Q: The feature that stands out at this site is an aspartate in a loop, sitting just ahead of a helix that opens with a glutamate. The target is the response regulator receiver domain-containing protein from Pedobacter, and the binder is a minibinder of 82 residues. What makes a design better here?
Target sequence: MKKVYLIDDDEVFVFLTKRIIEKSNANVSIQVFTNGQDAIDHLMDIALDKDALPDVILLDLNMPVMDGWEFLEAYQYIEFANKRPDLYIVTSSISPHEIERAKHLKIVNEFIVKPLAKEKFIEIISNL
Starting binder: MKVAVLIVSDDKPRLTRRDLEEFVRLVKSGPYDVVVYFDSMRDWKRIIKELRRVVEALGSNPEARRRFLEAVFEAYLRFERQ

The predicted pose of the binder on its target:
Amino acid sequence: MKKVYLIDDDEVFVFLTKRIIEKSNANVSIQVFTNGQDAIDHLMDIALDKDALPDVILLDLNMPVMDGWEFLEAYQYIEFANKRPDLYIVTSSISPHEIERAKHLKIVNEFIVKPLAKEKFIEIISNL
Amino acid sequence: MKVAVLIVSDDKPRLTRRDLEEFVRLVKSGPYDVVVYFDSMRDWKRIIKELRRVVEALGSNPEARRRFLEAVFEAYLRFERQ
């Protein structure tokens, strides 16, 4: 079973994404974090437990408490006991500046503009 | 059959408060099937804004919120297949 973290405070997107994943028939579990701080605290707690780490992180940029860029700043310094989770930015932003910034971050696999299509999610899981 | 229909578009004027409140009333009343259509979905930010307006207006009514969100999901699937 693949473990997916969804870091996004948008109730509509979270609902849609969970339903898309259910319809994909992929064997995945989803854990939702509604702000970056809760997610970063959790990842720090489990960083040295290779069996607890997620396989994939889906990260929105616009969130309360700690936004996605602030999350990435903290996330990059976490030392994982094993391979770092694959991270995808999934956000409603079409800012060329943010897209270009994300391209230069090695910890980011891809910048995806919402909505997240079922085929794209299946592709993400197939790369694991 | 009675149907409460919402058409969501990113290239049309957004719902007036009156239309929003009427739709929400129909969803909450229970006898209507809830159907959503996406007319255009190029600007997800605008689409989400409209959907959140509906979710917020439904309030802390879990069944009404779920009925609406299921209709949104079905609308998304229909649009994606086009």
């Amino acid at each position: 079973m693949k473990k997916v973290y969804l870091i996004d405070d948008d109730e509509v997107f979270v609902f849609l994404t969970k339903r898309i994943i259910e319809k994909s028939n992929a064997n995945v579990s989803i854990q939702v974090f509604t702000n970056g701080q809760d997610a970063i605290d959790h990842l720090m707690d489990i960083a040295l437990d290779k069996d607890a780490l997620p396989d994939v992180i889906l990260l929105d940029l616009n969130m309360p408490v700690m936004d996605g860029w602030e999350f990435l700043e903290a996330y990059q310094y976490i030392e994982f006991a094993n391979k770092r989770p694959d991270l995808y930015i999934v956000t409603s932003s079409i800012s060329p500046h943010e897209i270009e910034r994300a391209k230069h971050l090695k910890i980011v696999n891809e910048f995806i503009v919402k909505p997240l299509a079922k085929e794209k999610f299946i592709e993400i899981i197939s790369n694991l | 059959m009675k149907v409460a229909v919402l058409i969501v578009s990113d290239d049309k004027p957004r719902l007036t408060r009156r239309d929003l409140e009427e739709f929400v009333r129909l969803v909450k009343s229970g006898p209507y099937d809830v159907v959503v259509y996406f007319d255009s979905m190029r600007d997800w930010k605008r689409i989400i804004k409209e959907l959140r307006r509906v979710v917020e207006a439904l309030g802390s009514n879990p069944e009404a919120r779920r009925r609406f969100l299921e209709a949104v999901f079905e609308a998304y699937l229909r649009f994606e297949r086009q």

A: That aspartate is the target's D10, and the glutamate is E11. The same target helix then shows a greasy face (V12, F15, L16, I20) edged by two basic residues, R19 and K23. Nearby loops add S92, K114 and P115. The starting binder meets this surface with helices 2 and 3: its R52 forms a salt bridge with D10, R65 pairs with E11, E70 pairs with R19, and F73 lies over the greasy face. Every structure and outcome here is a model's prediction; no assay has measured any of them.

Q: The starting binder is the first template. One variant makes three changes: R52→W on helix 2, and V72→I and F73→Y on helix 3. What is at stake?

A: R52 holds the salt bridge with D10, V72 sits against L16, and F73 covers L16, R19, I20 and K23. The variant is a far poorer predicted binder, so the template stays. Its placement on the target is too uncertain to read new contacts. One plausible factor is R52→W, which puts a bulky, mostly nonpolar side chain where a charged one faced an acid, but the three changes can't be separated.

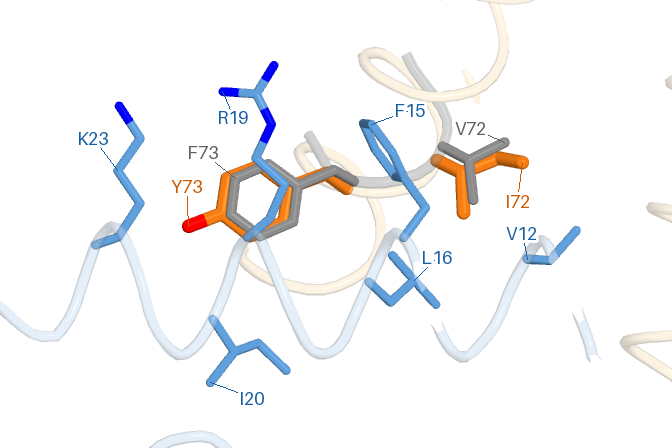
Binder changes F73→Y and V72→I near target residues V12, F15, L16, R19, I20 and K23, with old side chains gray, new ones orange and the target blue. Each close-up shows one of several predicted models, with close polar atoms joined by dashes; the text counts only contacts that most of the models share.

Q: Next is a single change on helix 2, I48→Q. What does I48 do?

A: It makes a greasy contact with the target's V12. The change is predicted to boost binding, and Q48 joins the template. The new side chain turns to D10, touching it and forming a hydrogen bond. The likely reason is polarity: an amide can satisfy an acid that isoleucine cannot. As the only change, it earns the credit.

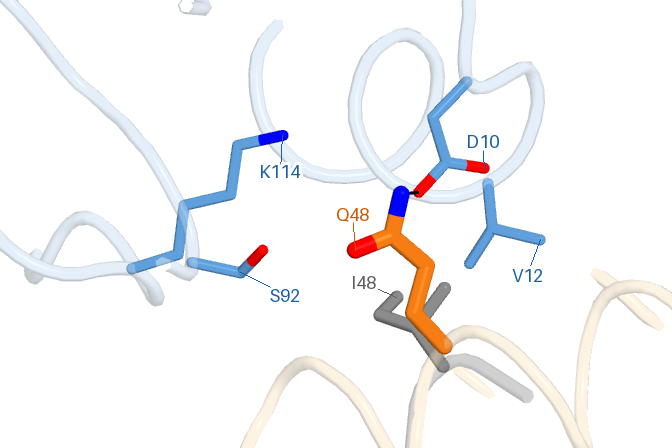
Binder change I48→Q, with target residues D10, V12, S92 and K114.

Q: On that template, a variant combines K45→E on helix 2 with E70→R and F73→L on helix 3. What do those three touch?

A: K45 rests against S92. E70 touches F15 and forms the salt bridge with R19, while F73 covers L16, R19 and K23. This variant underperforms in silico by a plain margin, and the template is unchanged. E45 only grazes S92, and R70 only brushes F15, its salt bridge gone. L73 still covers L16 and R19 and adds F15, but misses K23. The charge reversal at 70 probably hurts, since it sets arginine near arginine, though the loss belongs to the whole set.

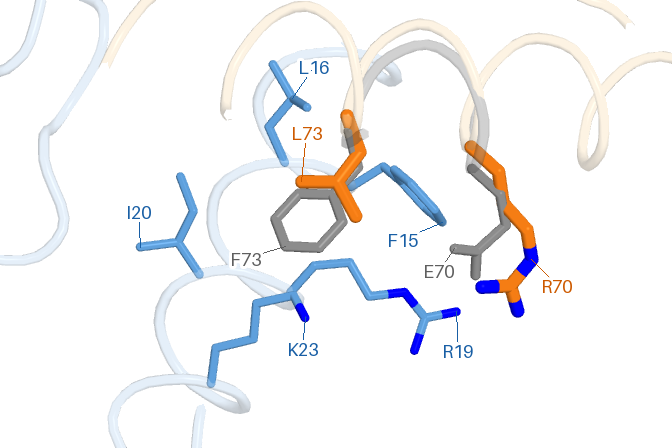
Binder changes F73→L and E70→R, with target residues F15, L16, R19, I20 and K23.

Q: Another variant has W44→E and Q48→L on helix 2, plus E70→T and F73→N on helix 3. Where does the template stand at these positions?

A: W44 lies against L16, K114 and P115, and Q48 bonds to D10. E70 pairs with R19 and touches F15, and F73 covers L16, R19 and K23. A large predicted loss follows, and the template holds. No reliable placement emerges, so the new contacts are unknown. Swapping two broad aromatic side chains for small polar or charged ones probably strips away much of the greasy contact, but no single change can be blamed.

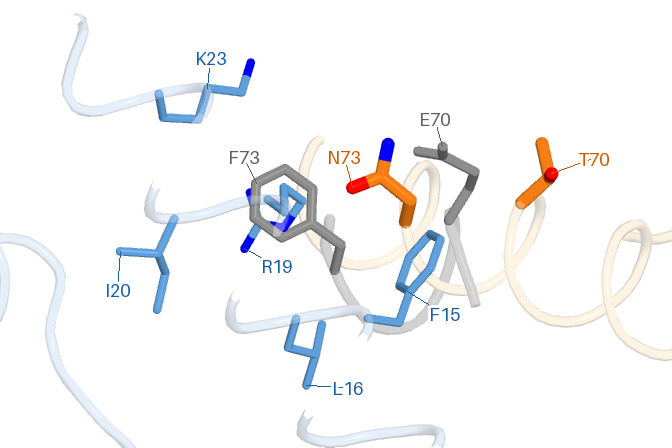
Binder changes F73→N and E70→T, with target residues F15, L16, R19, I20 and K23.

Q: What about three changes along helix 2: Q48→S, R52→Q and V55→L?

A: Q48 hydrogen-bonds to D10, R52 holds its salt bridge with D10, and V55 just grazes E11 and V12. Together they make a better predicted binder, which becomes the template. S48 and Q52 both hydrogen-bond to D10, and L55 sits firmly against E11. The unchanged W44 also gains a hydrogen bond to D10 and contacts with V12 and F13. It seems that D10 can be satisfied by neutral polar groups without a full positive charge. The gain is shared among the three.

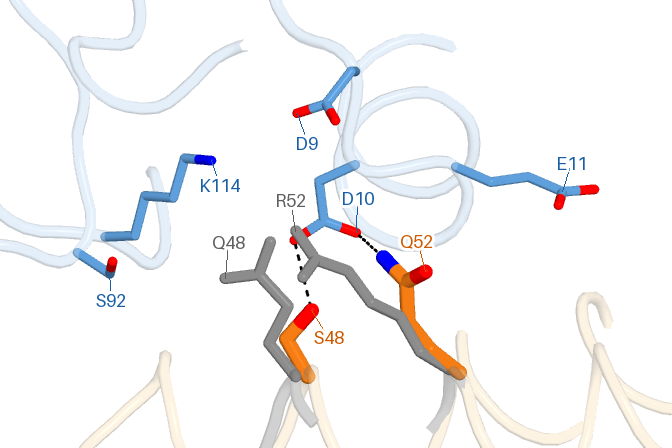
Binder changes Q48→S and R52→Q, with target residues D9, D10, E11, S92 and K114.

Q: The following variant changes W44→V, Q52→H and L55→N on helix 2, and E80→V near the end of helix 3. What do they replace?

A: W44 now bonds to D10 and spans V12, F13, L16, S92, K114 and P115. Q52 bonds to D10, and L55 sits against E11. E80 hydrogen-bonds to the backbone of K118, despite lying near the like-charged E119. The combination is predicted to weaken binding greatly, leaving the template as it was. The model finds no trustworthy placement. Valine is far smaller than tryptophan and probably cannot cover the same stretch, but the other changes may contribute.

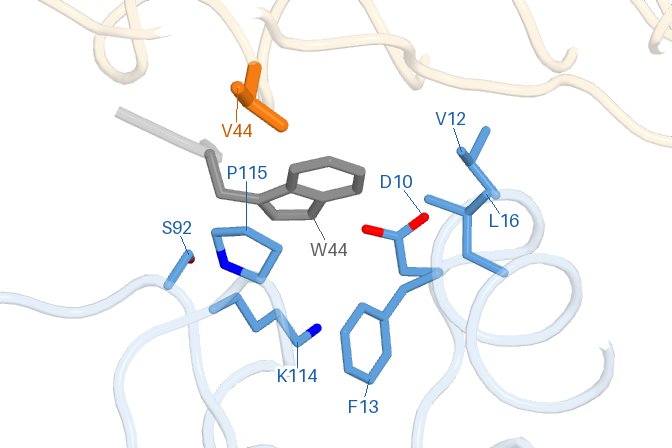
Binder change W44→V, with the variant laid onto the earlier design's pose and target residues D10, V12, F13, L16, S92, K114 and P115 drawn.

Q: And W44→Y together with L51→K, both on helix 2?

A: W44 has the broad contacts just described, and L51 sits against V12. This pair is predicted to diminish binding by a wide margin, so neither change is kept. Again, the placement is too doubtful to show what Y44 or K51 touches. L51→K probably costs something by bringing a charge to greasy V12. How much of the loss comes from the tyrosine stays open.

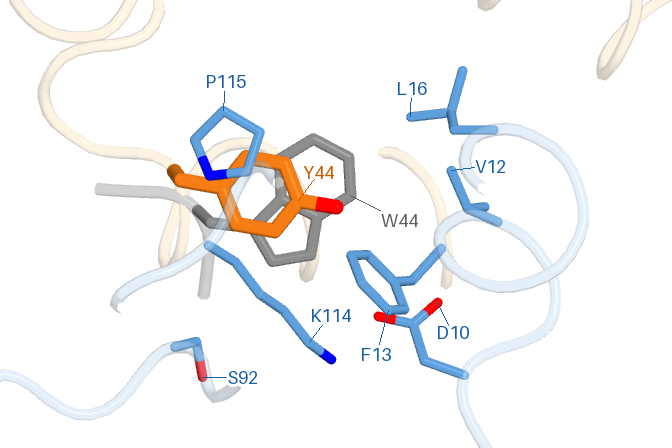
Binder change W44→Y, with target residues D10, V12, F13, L16, S92, K114 and P115.

Q: Consider M41→L, in the loop before helix 2, with K45→D on the helix itself.

A: M41 rests on the target's P115, while K45 merely grazes S92 in this template. The pair outperforms the template in silico, and both changes carry forward. Yet L41 touches P115 more lightly than M41 did, and D45 grazes S92 much as K45 did. The contacts don't explain this gain, and nothing shows which change matters.

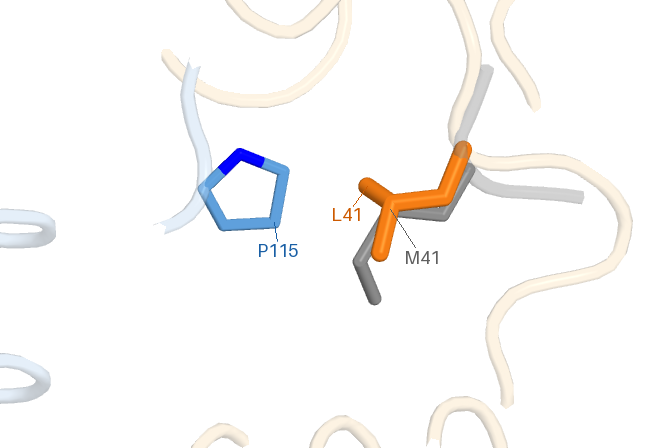
Binder change M41→L beside target residue P115.

Q: Next come L51→I on helix 2, and R65→M and F73→M on helix 3. What are the old roles?

A: L51 sits against V12, R65 forms the salt bridge with E11, and F73 covers L16, R19, I20 and K23. The result is a large predicted loss, and the template stays. I51 keeps V12, M73 loses only I20, and M65 finds no lasting partner. Elsewhere, Q52 loses its bond to D10, L55 its contact with E11, and L69 its contact with V12. A likely contributor is R65→M, because methionine has no charge to pair with E11.

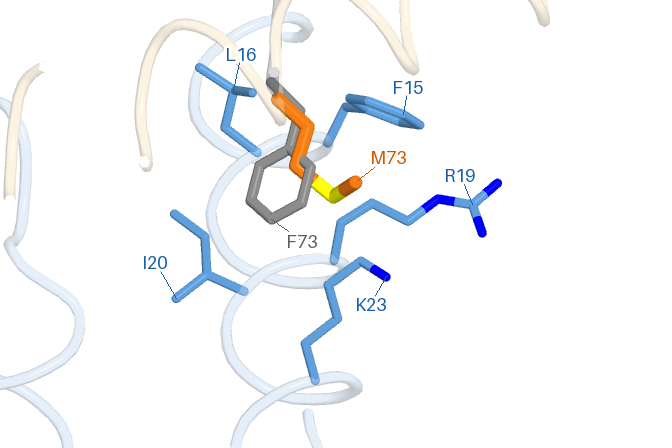
Binder change F73→M, with target residues F15, L16, R19, I20 and K23.

Q: F73→M appears again, this time with Q52→E. What might that pairing do?

A: Q52 hydrogen-bonds to D10, and F73 has the same four contacts as before. This is a much poorer predicted binder, and the template survives. E52 now sits near D10 and E11 with the same negative charge, which probably repels. M73 again misses I20. Y76 gains L16, but V72 loses it, and L69 lets go of V12.

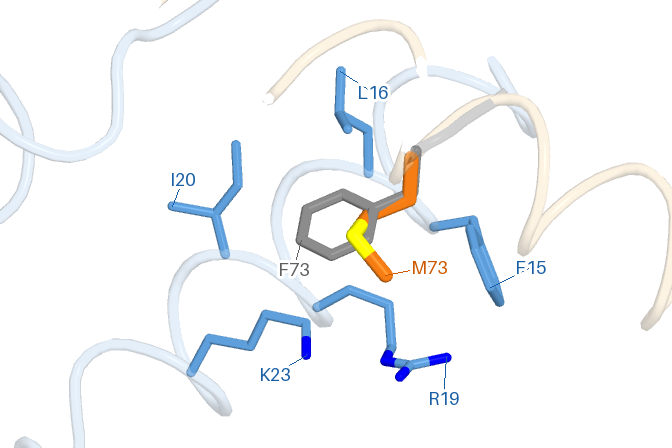
Binder change F73→M in the variant that also carries Q52→E, with target residues F15, L16, R19, I20 and K23.

Q: Another helix 2 set is W44→A, D45→L and Q52→M. What does it remove?

A: It removes W44's wide contact area and its bond to D10, D45's slight touch on S92, and Q52's bond to D10. Predicted binding drops sharply, and the template is kept. No dependable placement is available. Alanine leaves almost nothing of the tryptophan side chain, a probable cause of lost contact, though the other two changes also introduce greasy groups.

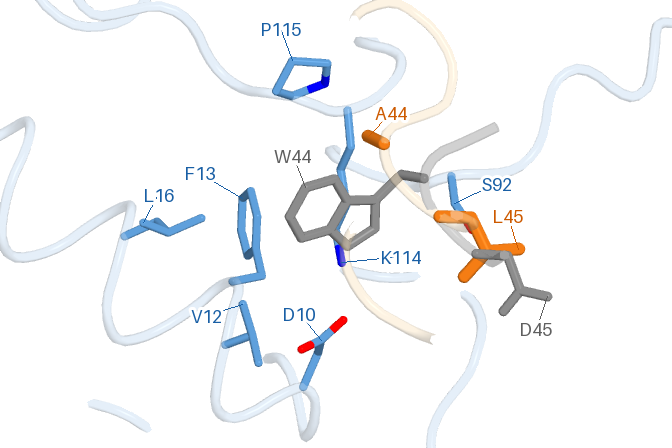
Binder changes W44→A and D45→L, with target residues D10, V12, F13, L16, S92, K114 and P115.

Q: Now a single change on helix 3, L69→V. What does the leucine touch?

A: It fits against both V12 and F15. Slight as the change looks, it is predicted to weaken binding severely, and L69 stays in the template. V69 keeps F15 but loses V12, plausibly because valine is shorter. Q52 also loses its bond to D10, E70 its contact with F15, and V72 its contact with L16. With nothing else altered, the loss belongs to this change.

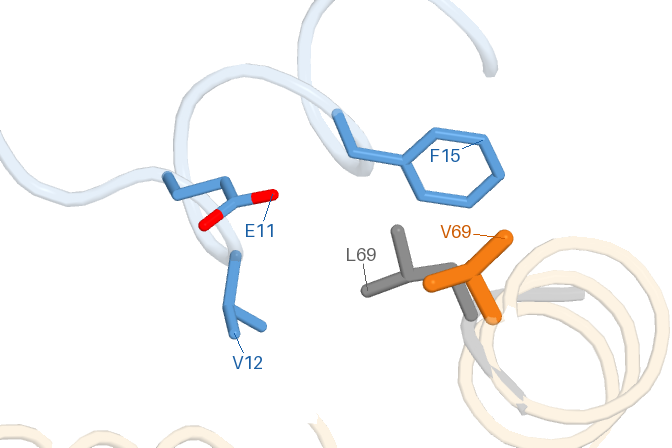
Binder change L69→V, with target residues E11, V12 and F15.

Q: A broader variant makes the changes L55→F on helix 2, and F73→G, Y76→H and E80→R on helix 3. What do these residues hold?

A: L55 sits against E11, and F73 covers L16, R19, I20 and K23. Y76 touches I20 and P115 and hydrogen-bonds to the backbone of L116. E80 touches A117 and bonds to the backbone of K118. The outcome is a heavy predicted loss, with the template untouched. The new contacts can't be read with any confidence. Glycine has no side chain to cover the greasy face, a likely part of the problem, but four changes are mixed here.

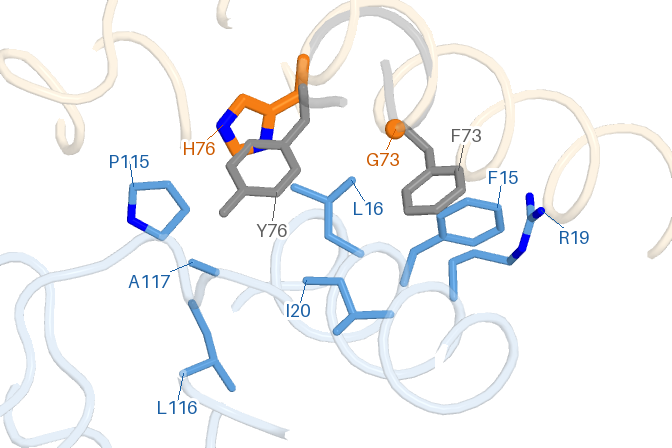
Binder changes Y76→H and F73→G, with the variant laid onto the earlier design's pose and target residues F15, L16, R19, I20, P115, L116 and A117 drawn.

Q: What if D45→L and S48→Y on helix 2 are joined by R65→D on helix 3?

A: D45 grazes S92, S48 bonds to D10, and R65 pairs with E11. The variant underperforms by a large margin in silico, so the template continues. Its placement is unresolved. R65→D probably matters, since it sets a negative charge toward the negative E11, but the other two changes can't be cleared.

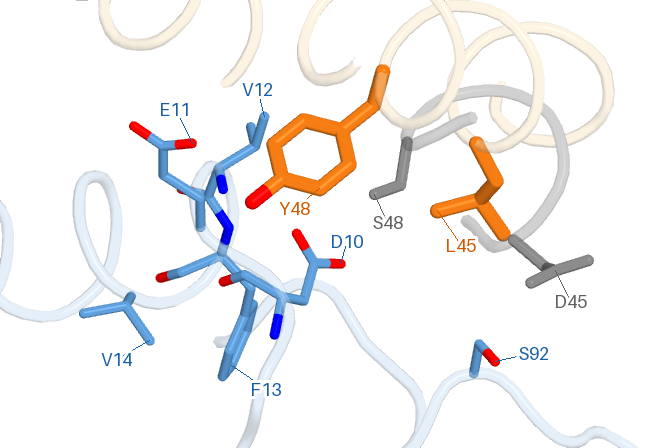
Binder changes S48→Y and D45→L, with the variant laid onto the earlier design's pose and target residues D10, E11, V12, F13, V14 and S92 drawn.

Q: One variant reaches beyond the interface: K2→R on the first strand, P31→R in a loop and P62→E on helix 3, with F73→V at the contact surface. What are the starting roles?

A: K2, P31 and P62 have no lasting contact with the target, while F73 covers L16, R19, I20 and K23. A predicted gain results, and all four changes enter the template. The three outer positions still touch nothing. V73 meets F15, L16 and R19, giving up I20 and K23. Y76 gains L16 but loses its bond to the backbone of L116, and V72 loses L16. The contacts give no clear reason for the gain, and the valine can't be credited alone.

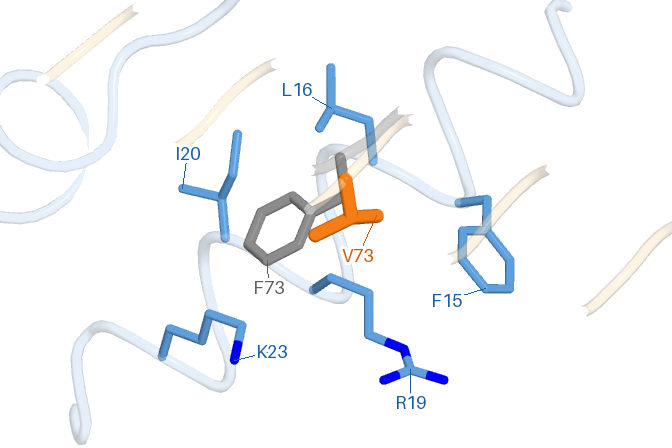
Binder change F73→V, with target residues F15, L16, R19, I20 and K23.

Q: On this template, take S48→Y on helix 2 with R66→M, E70→K and Y76→F on helix 3.

A: S48 bonds to D10, and R66 has no steady partner. E70 touches F15 and pairs with R19, and Y76 covers L16, I20 and P115. This combination is a far poorer predicted binder, and the template remains. Y48 touches D10 and V12 without the hydrogen bond, M66 gains F15, and F76 keeps all of Y76's contacts. K70 only skims F15 and loses the salt bridge; placing lysine near arginine is a probable cost, though not an isolated one.

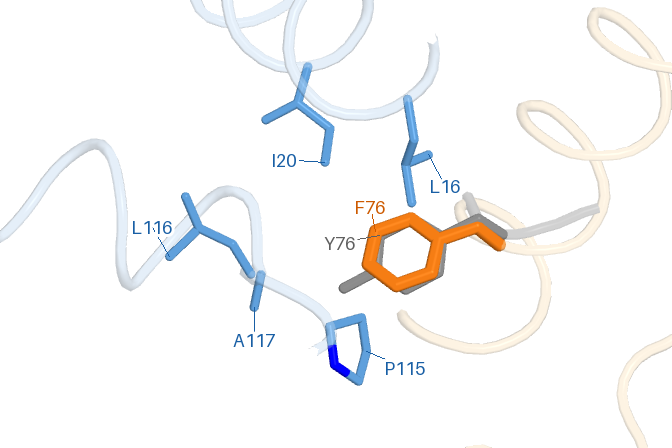
Binder change Y76→F, with target residues L16, I20, P115, L116 and A117.

Q: Which design is the overall best?

A: It is the template that carries K2→R, P31→R, M41→L, K45→D, I48→S, R52→Q, V55→L, P62→E and F73→V. It is predicted to bind far better than the starting design, with a confident interface.
Final binder: MRVAVLIVSDDKPRLTRRDLEEFVRLVKSGRYDVVVYFDSLRDWDRISKELQRVLEALGSNEEARRRFLEAVVEAYLRFERQ

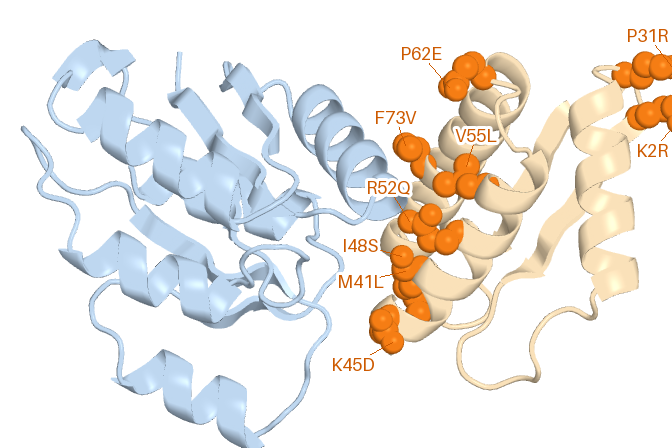
The whole final complex, with the target in pale blue, the binder in pale orange and the side chains that differ from the start as orange spheres.

Q: So what does this target want from a binder?

A: Around D10, the predictions favor compact, neutral polar groups on helix 2. I48→Q shows this on its own, and S48 with Q52 does so in company. Glutamate at 52 and tyrosine or leucine at 48 appear only in losing combinations.

Beside them, the predictions favor a tryptophan at 44, spanning D10, the greasy patch and P115. Glutamate, valine, tyrosine and alanine all fare badly there, though never alone. Leucines at 51 and 69 meet V12, and L69 has the firmest support, since shortening it to valine is costly by itself. L55, against E11, arrives with a shared gain.

Charges should oppose the target's: arginine at 65 for E11, and glutamate at 70 for R19. Variants that remove or reverse these charges all lose, always alongside other changes. E80, bonded to the backbone of K118, also seems worth keeping, on similarly mixed evidence.

Position 73 needs more caution. Phenylalanine serves the earlier templates and valine the best one, while tyrosine, leucine, asparagine, methionine and glycine appear only in losing sets. Tyrosine at 76 is the safer choice, but its bond to the backbone of L116 isn't essential, because the best design lacks it. The benefits tied to L41, D45 and the outer changes remain unexplained.

What the predictions advise against is like charge near D10, E11 or R19, and trimming the large greasy side chains at 44 and 69.